Mutating a minibinder against a bacterial putative pre-16S rRNA nuclease

The target is a putative pre-16S rRNA nuclease from bacteria.

Target sequence: MRYLGLDFGLKRIGLAKSDPSGLIAQFYKTIYVSRNQEKIFSELSTIVDAEKIEAIVIGLPYHMNGEKGEKGQMAESFGEKLKDYISIPVFYEDERLTTVSAERILIEGNMSRKKRRDKIDSLAATFILQKYLDRKKIKMCYNS

Starting binder sequence: GLREMKRKVLRYVRKAKKAKSFKEKFYYLSEAKTEIIKYKFLNNGDFPEDIFEFLVREIRKAQ

Co-folded model of the target and the binder:
């Protein structure tokens, strides 16, 4: 099953995709948010068809105290509305407990802050998706 | 480079195959996946598809 990971933002949406078996997430691209939300959903629908995506995972930002802030509520609302434009399931992933940070990779690579900005949303989406895939694998192992 | 990334990934896969606990196996497989993600990001998305597919298969076999 190929997954698409989505890091929702007010100005940009980061996208990642998995391999066909849903094992490894890869950064994909960033799309820019416009006033026309239907255009965003149409673009996502096109991506779903072109990349043969079978499920979407949307990150939910929470405050560290566990409260779903305004941004988390907006991300969830976006995901629920997206369901009207696609026929595949939409899942949500809590972003608070990620074990790998985009910042660590950026530091290890000595990449300039300017170059990193162009890819940071897609890298964030990658780790949201990878966390979901890893957690799903752990659940399968405990149920066997 | 590419060759070094491949070597690191396959070393983690080998360690995962020899792991004696699920927790240890999962750790090594996660590190293997992280090396792949890091390489693609640091090389502006330039990642030969045949090598990517090969490494994915090796990780899947080690699960």

All structures and binding outcomes here come from prediction, and none has been measured.

Problem. In the binder's second helix, F26 rests against target D134 and I138, while E31 grazes target R104. How does a candidate with F26L and E31W fare?

Solution. It scores below the starting design, which remains the incumbent, the best design so far and the base for new mutations. No reliable pose emerges. Leucine may cover I138 less fully, or tryptophan may fit poorly beside R104.

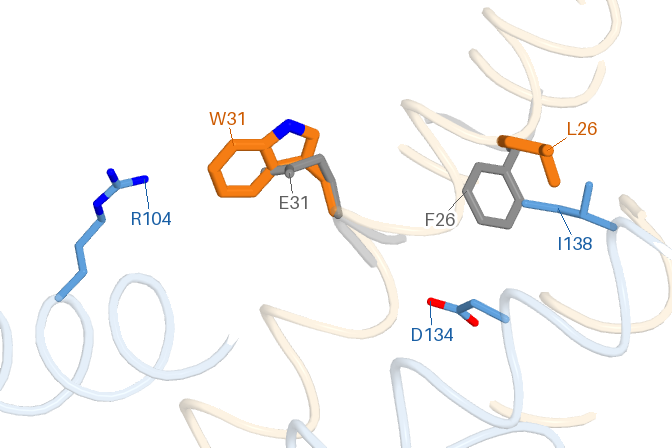
F26L and E31W near target R104, D134 and I138, with old side chains gray, new ones orange and target residues blue. Here and below, any dashes link polar atoms that lie close in one sampled model; the text counts only contacts that most of the models share.

Problem. Binder K33, also in the second helix, lies against target L23 and I24 and forms a salt bridge with D134. What follows from K33R together with F26R?

Solution. The pair is predicted to be deleterious, and the binder cannot be placed with confidence. K33R preserves the charge but changes its geometry, while F26R puts a charge beside nonpolar target I138. Either could be responsible.

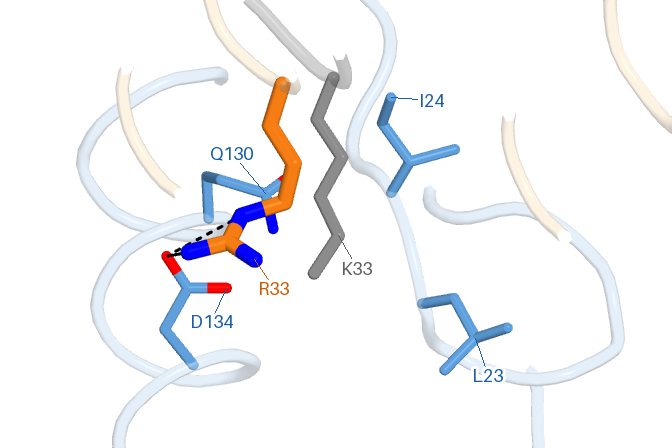
K33R beside target L23, I24, Q130 and D134.

Problem. Binder K18, in the first helix, has no consistent target contact, and F22, in the second, touches target I138 and C141. What do K18R and F22I do?

Solution. This candidate scores far above the incumbent and replaces it. Binder I22 meets target C141 and Y142, binder F26 trades target D134 for K137 and C141, and binder K33 gains a hydrogen bond to the backbone of target L23. Since R18 still lacks a partner, the smaller side chain at 22 plausibly lets the helix settle better, though neither mutation is tested alone.

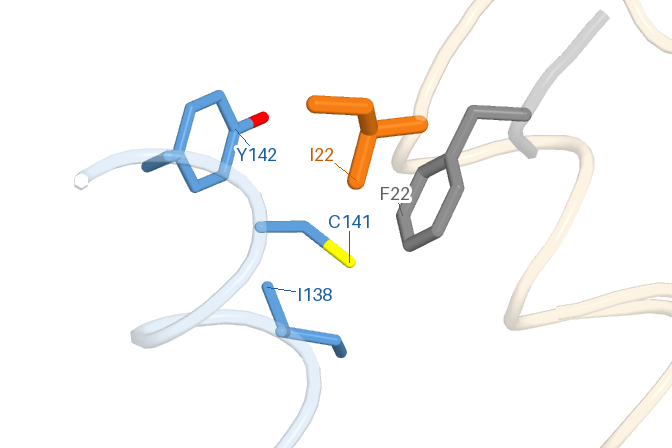
F22I beside target I138, C141 and Y142.

Problem. Binder K23, in the second helix, brushes target Y142, and binder K33 pairs with target D134. How do K23R and K33E compare with the incumbent?

Solution. They are expected to reduce affinity sharply, and no dependable pose is found. The charge reversal is the likelier cause, as glutamate would repel the aspartate that lysine attracts.

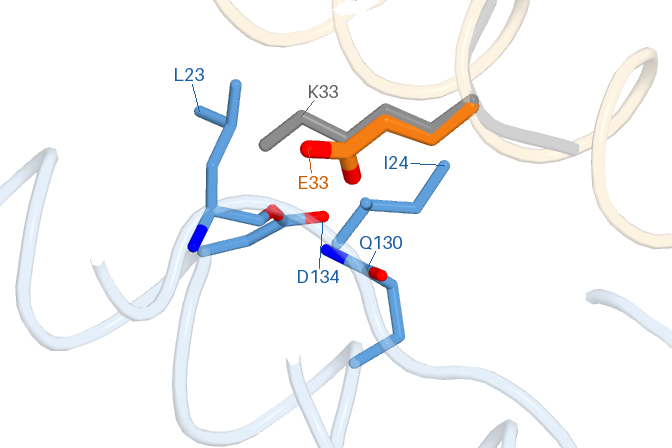
K33E, overlaid on the earlier design's pose, with target L23, I24, Q130 and D134.

Problem. Binder F26 now sits against target K137, I138 and C141, and binder K40, further along the same helix, hydrogen-bonds to target Q26. What is the effect of F26Y with K40M?

Solution. The candidate is far inferior by the score, with an uncertain placement. Methionine cannot donate lysine's hydrogen bond, and tyrosine adds a hydroxyl that may be costly to bury.

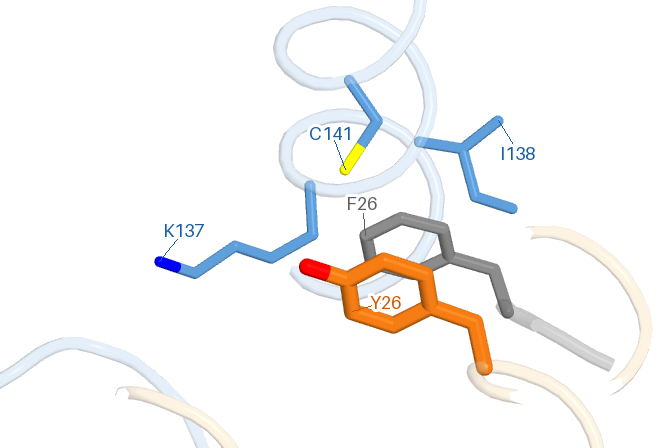
F26Y beside target K137, I138 and C141.

Problem. In the binder's third helix, R60 forms a salt bridge with target D19 and a hydrogen bond with S21. What happens when R60L accompanies K23E, at the position skirting target Y142?

Solution. The mutations are predicted to be damaging. Binder E23 hydrogen-bonds to target Y142 and binder L60 leans on target L23, but these gains apparently do not repay the loss of arginine's polar bonds.

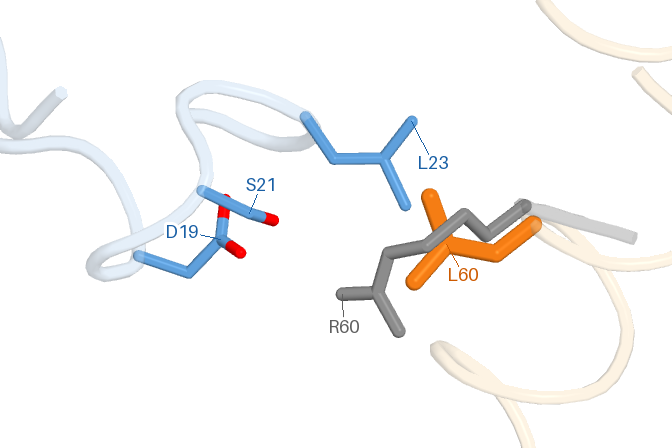
R60L beside target D19, S21 and L23.

Problem. Binder K25, in the second helix, makes no lasting contact, while K40 hydrogen-bonds to target Q26. Where does a candidate with K25R and K40R stand?

Solution. It is superior by the score and becomes the incumbent. Binder R40 keeps the hydrogen bond and also lies against target Q26 and F27. Binder R25 grazes target C141, and binder V56 reaches target L23. Arginine's broad tip may add contact surface while preserving charge, although the credit cannot be divided.

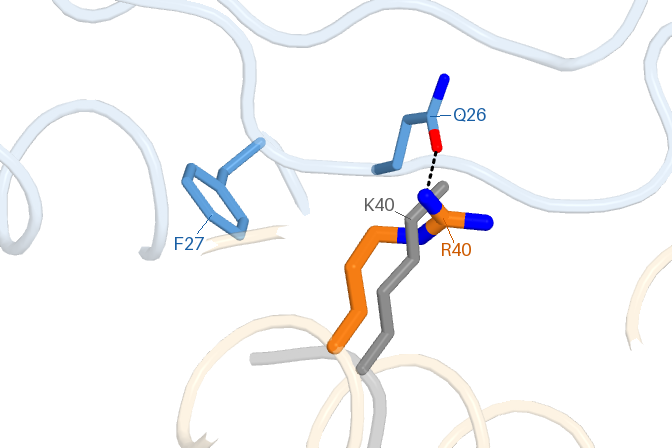
K40R beside target Q26 and F27.

Problem. Binder F41, late in the second helix, nestles among target F27, I105, L106, K119 and L123. The binder's terminal Q63 touches target K137. What comes of F41E and Q63W?

Solution. The prediction is strongly deleterious, with no trustworthy pose. Burying a carboxylate in this largely hydrophobic patch is probably expensive, and the bulky tryptophan may contribute.

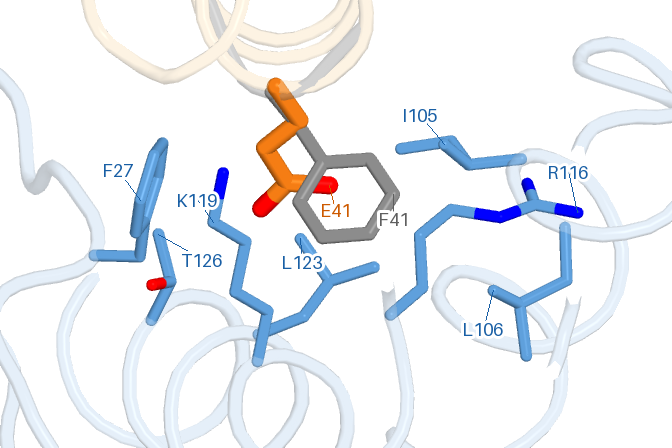
F41E, overlaid on the earlier design's pose, with target residues including F27, I105, L106 and L123.

Problem. In the second helix, binder I37 fits against target I24, T126, F127 and Q130, and binder L42 touches target G109. How do I37M and L42K perform?

Solution. Together they score far below the incumbent. M37 only skims target A25, T126, F127 and Q130, and binder K42 finds no stable partner. Branched isoleucine seems to fill this site better than flexible methionine, though the lost leucine contact may also matter.

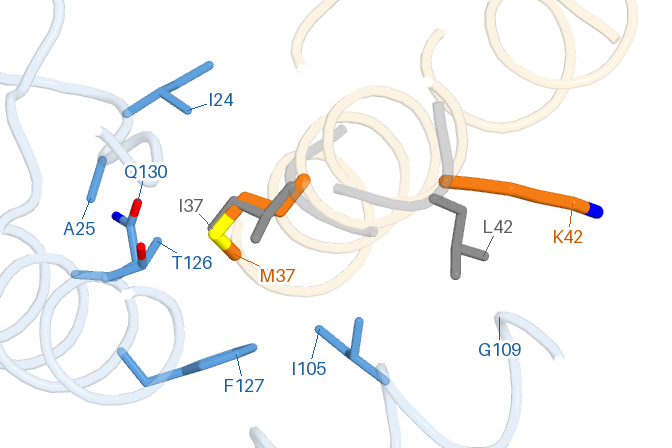
I37M and L42K with target residues including I24, G109, T126, F127 and Q130.

Problem. Binder I59, in the third helix, contacts target L23, and binder F26 contacts target K137, I138 and C141. What is expected of F26Y with I59L?

Solution. The pair is expected to reduce affinity. Y26 keeps the same partners, so its contacts explain little. Binder L59 has only a faint hold on target L23, and binder V56 loses it, suggesting that the third helix's fit is sensitive to side-chain shape.

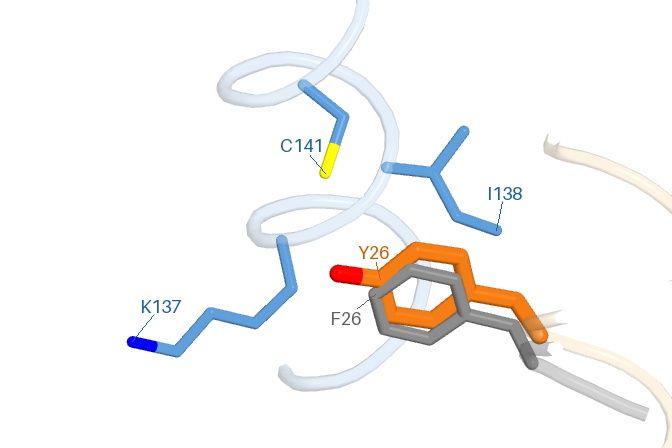
F26Y with target K137, I138 and C141.

Problem. Binder K23 remains at the edge of target Y142, and binder F41 occupies the patch around target F27 and L123. How does K23E with F41S fare?

Solution. This candidate is inferior by the score. E23 again hydrogen-bonds to target Y142, but binder S41 retains only target F27 and L123, losing I105, L106 and K119. Serine is probably too small and polar to cover the patch.

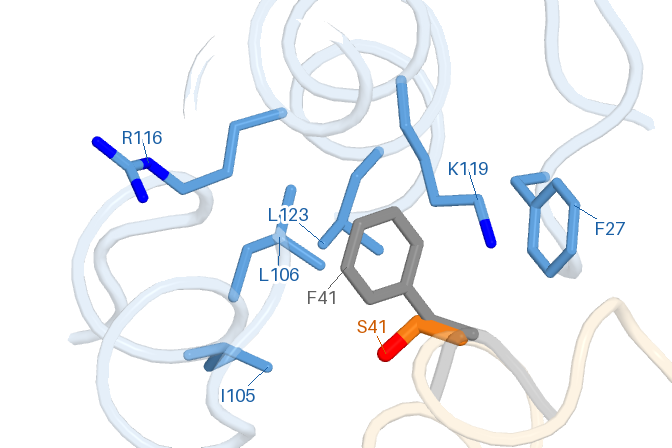
F41S with target residues including F27, I105, L106, K119 and L123.

Problem. Binder R25 lightly touches target C141, and binder R60 hydrogen-bonds to target S21. What results from R25Q and R60A?

Solution. They are predicted to be severely damaging. Q25 has no regular contact, and A60 merely brushes target L23. Both candidates that remove R60 fall behind, which suggests that its reach and charge suit the target loop carrying D19 and S21.

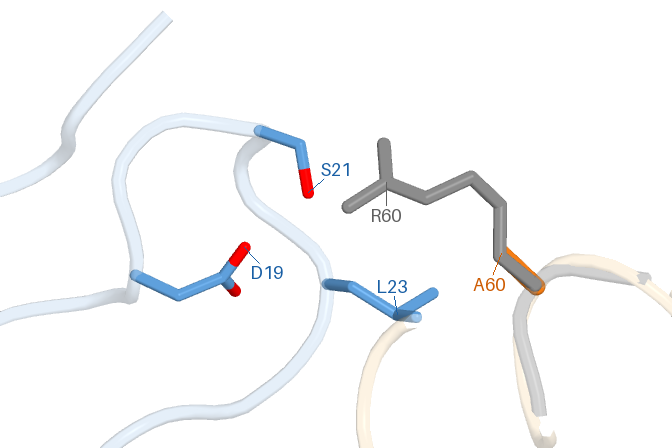
R60A beside target D19, S21 and L23.

Problem. Binder F26 covers target K137, I138 and C141, while binder F52, in the third helix, meets target I24. Where do F26R and F52N leave the design?

Solution. It scores far below the incumbent. R26 holds only target I138, binder N52 has no steady partner, and binder I22 and I36 lose target Y142 and I24, respectively. Replacing both rings with polar groups likely loosens hydrophobic packing in separate regions.

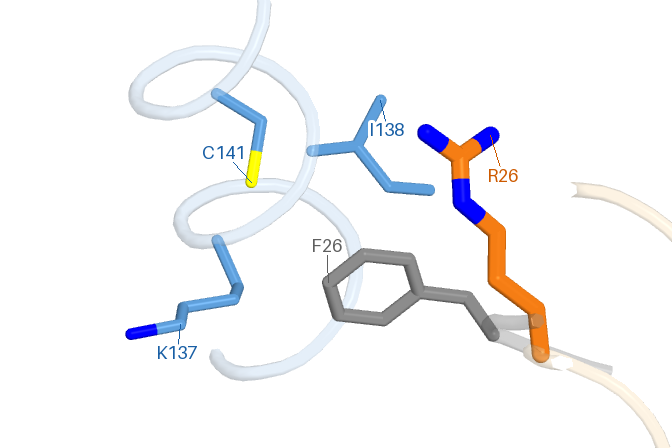
F26R beside target K137, I138 and C141.

Problem. Binder K38, in the second helix, touches target I105 and forms a salt bridge with E108. Binder V56, in the third, touches target L23. What do K38M and V56K bring?

Solution. They are expected to enhance affinity, and both pass into the new incumbent. M38 lodges among target A102, I105, L106, L123 and F127. Binder K56 forms a salt bridge with target D19 while lying along L23 and I24. Binder E31 and T34 pick up target S101, although binder F41 gives up target I105 and L106, and binder R40 loses its hydrogen bond. Hydrophobic burial, the new charge pair or both may outweigh these losses and that of the old salt bridge.

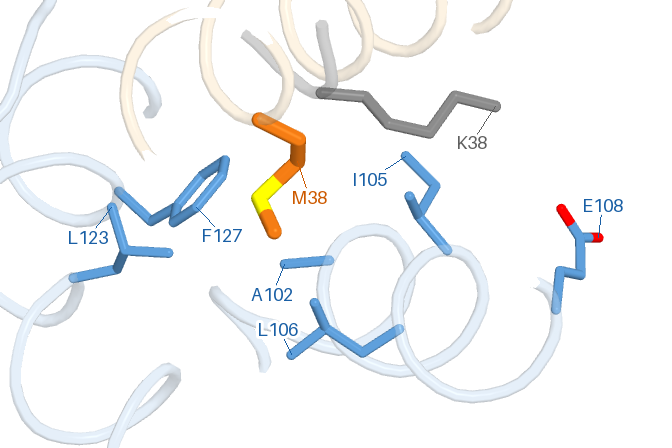
K38M among target A102, I105, L106, E108, L123 and F127.

Problem. Binder M38 now lies in the pocket around target L106 and F127, and binder F26 still meets target K137, I138 and C141. How does F26Y with M38K compare?

Solution. The combination is predicted to be deleterious. K38 regains the salt bridge with target E108 but keeps only I105 from the pocket, and binder E31 loses its bonds to target S101 and R104. Y26 has unchanged partners. This points toward methionine's burial being valuable, though F26Y appears only in losing candidates and may share the blame.

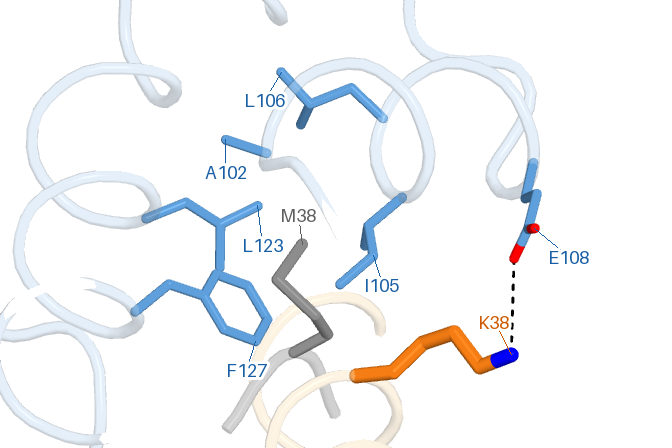
M38K among target A102, I105, L106, E108, L123 and F127.

Problem. Binder Y12, in the first helix, just reaches target R104, and binder I37 adjoins target I24, T126, F127 and Q130. What is the effect of Y12F and I37S?

Solution. The candidate scores below the incumbent. F12 has no persistent contact, S37 only grazes target A25 and T126, and binder T34 and M38 lose target F127. New salt bridges from binder K8 and E35 to target E108 and R104, respectively, apparently cannot offset the gap that serine leaves.

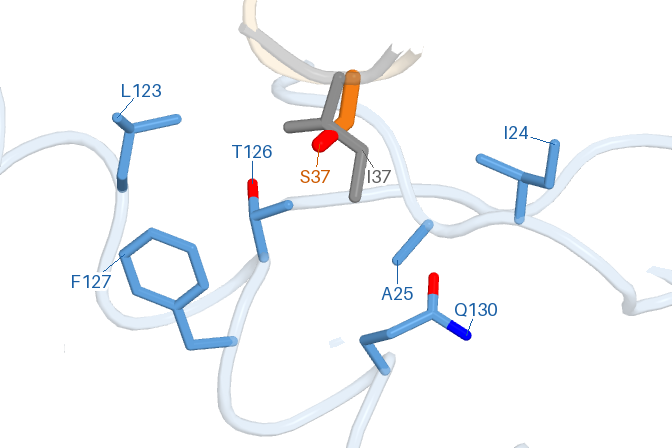
I37S with target I24, A25, L123, T126, F127 and Q130.

The best design overall carries K18R, F22I, K25R, K38M, K40R and V56K. It scores far above the start, and its interface is predicted with confidence.

Final binder sequence: GLREMKRKVLRYVRKAKRAKSIKERFYYLSEAKTEIIMYRFLNNGDFPEDIFEFLKREIRKAQ

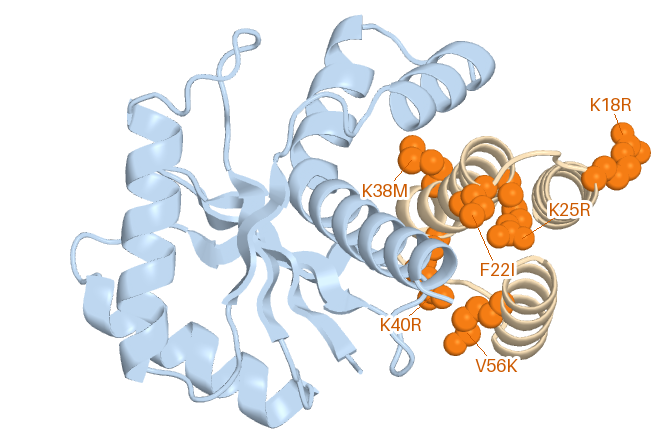
The whole final complex, with the target pale blue, the binder pale orange and side chains that differ from the start as orange spheres.

The predictions favor a binder whose second helix presents a well-fitted hydrophobic face. That means isoleucine at 22 and phenylalanine at 26 for the target stretch from K137 to Y142, isoleucine at 37 for target I24, T126 and F127, methionine at 38 for the pocket around target L106, and phenylalanine at 41 for target F27 and L123. Around this face they favor long, positive side chains: binder K33 for target D134, binder R40 for target Q26 and, in the third helix, binder K56 and R60 for target D19 and S21, with binder I59 against target L23.

They disfavor acidic residues at binder positions 33 and 41, serine at 37 or 41, and loss of arginine at 60. Even the conservative F26Y, I37M and I59L occur only in lower-scoring candidates. Because the mutations come in pairs, each preference at a single position remains an inference.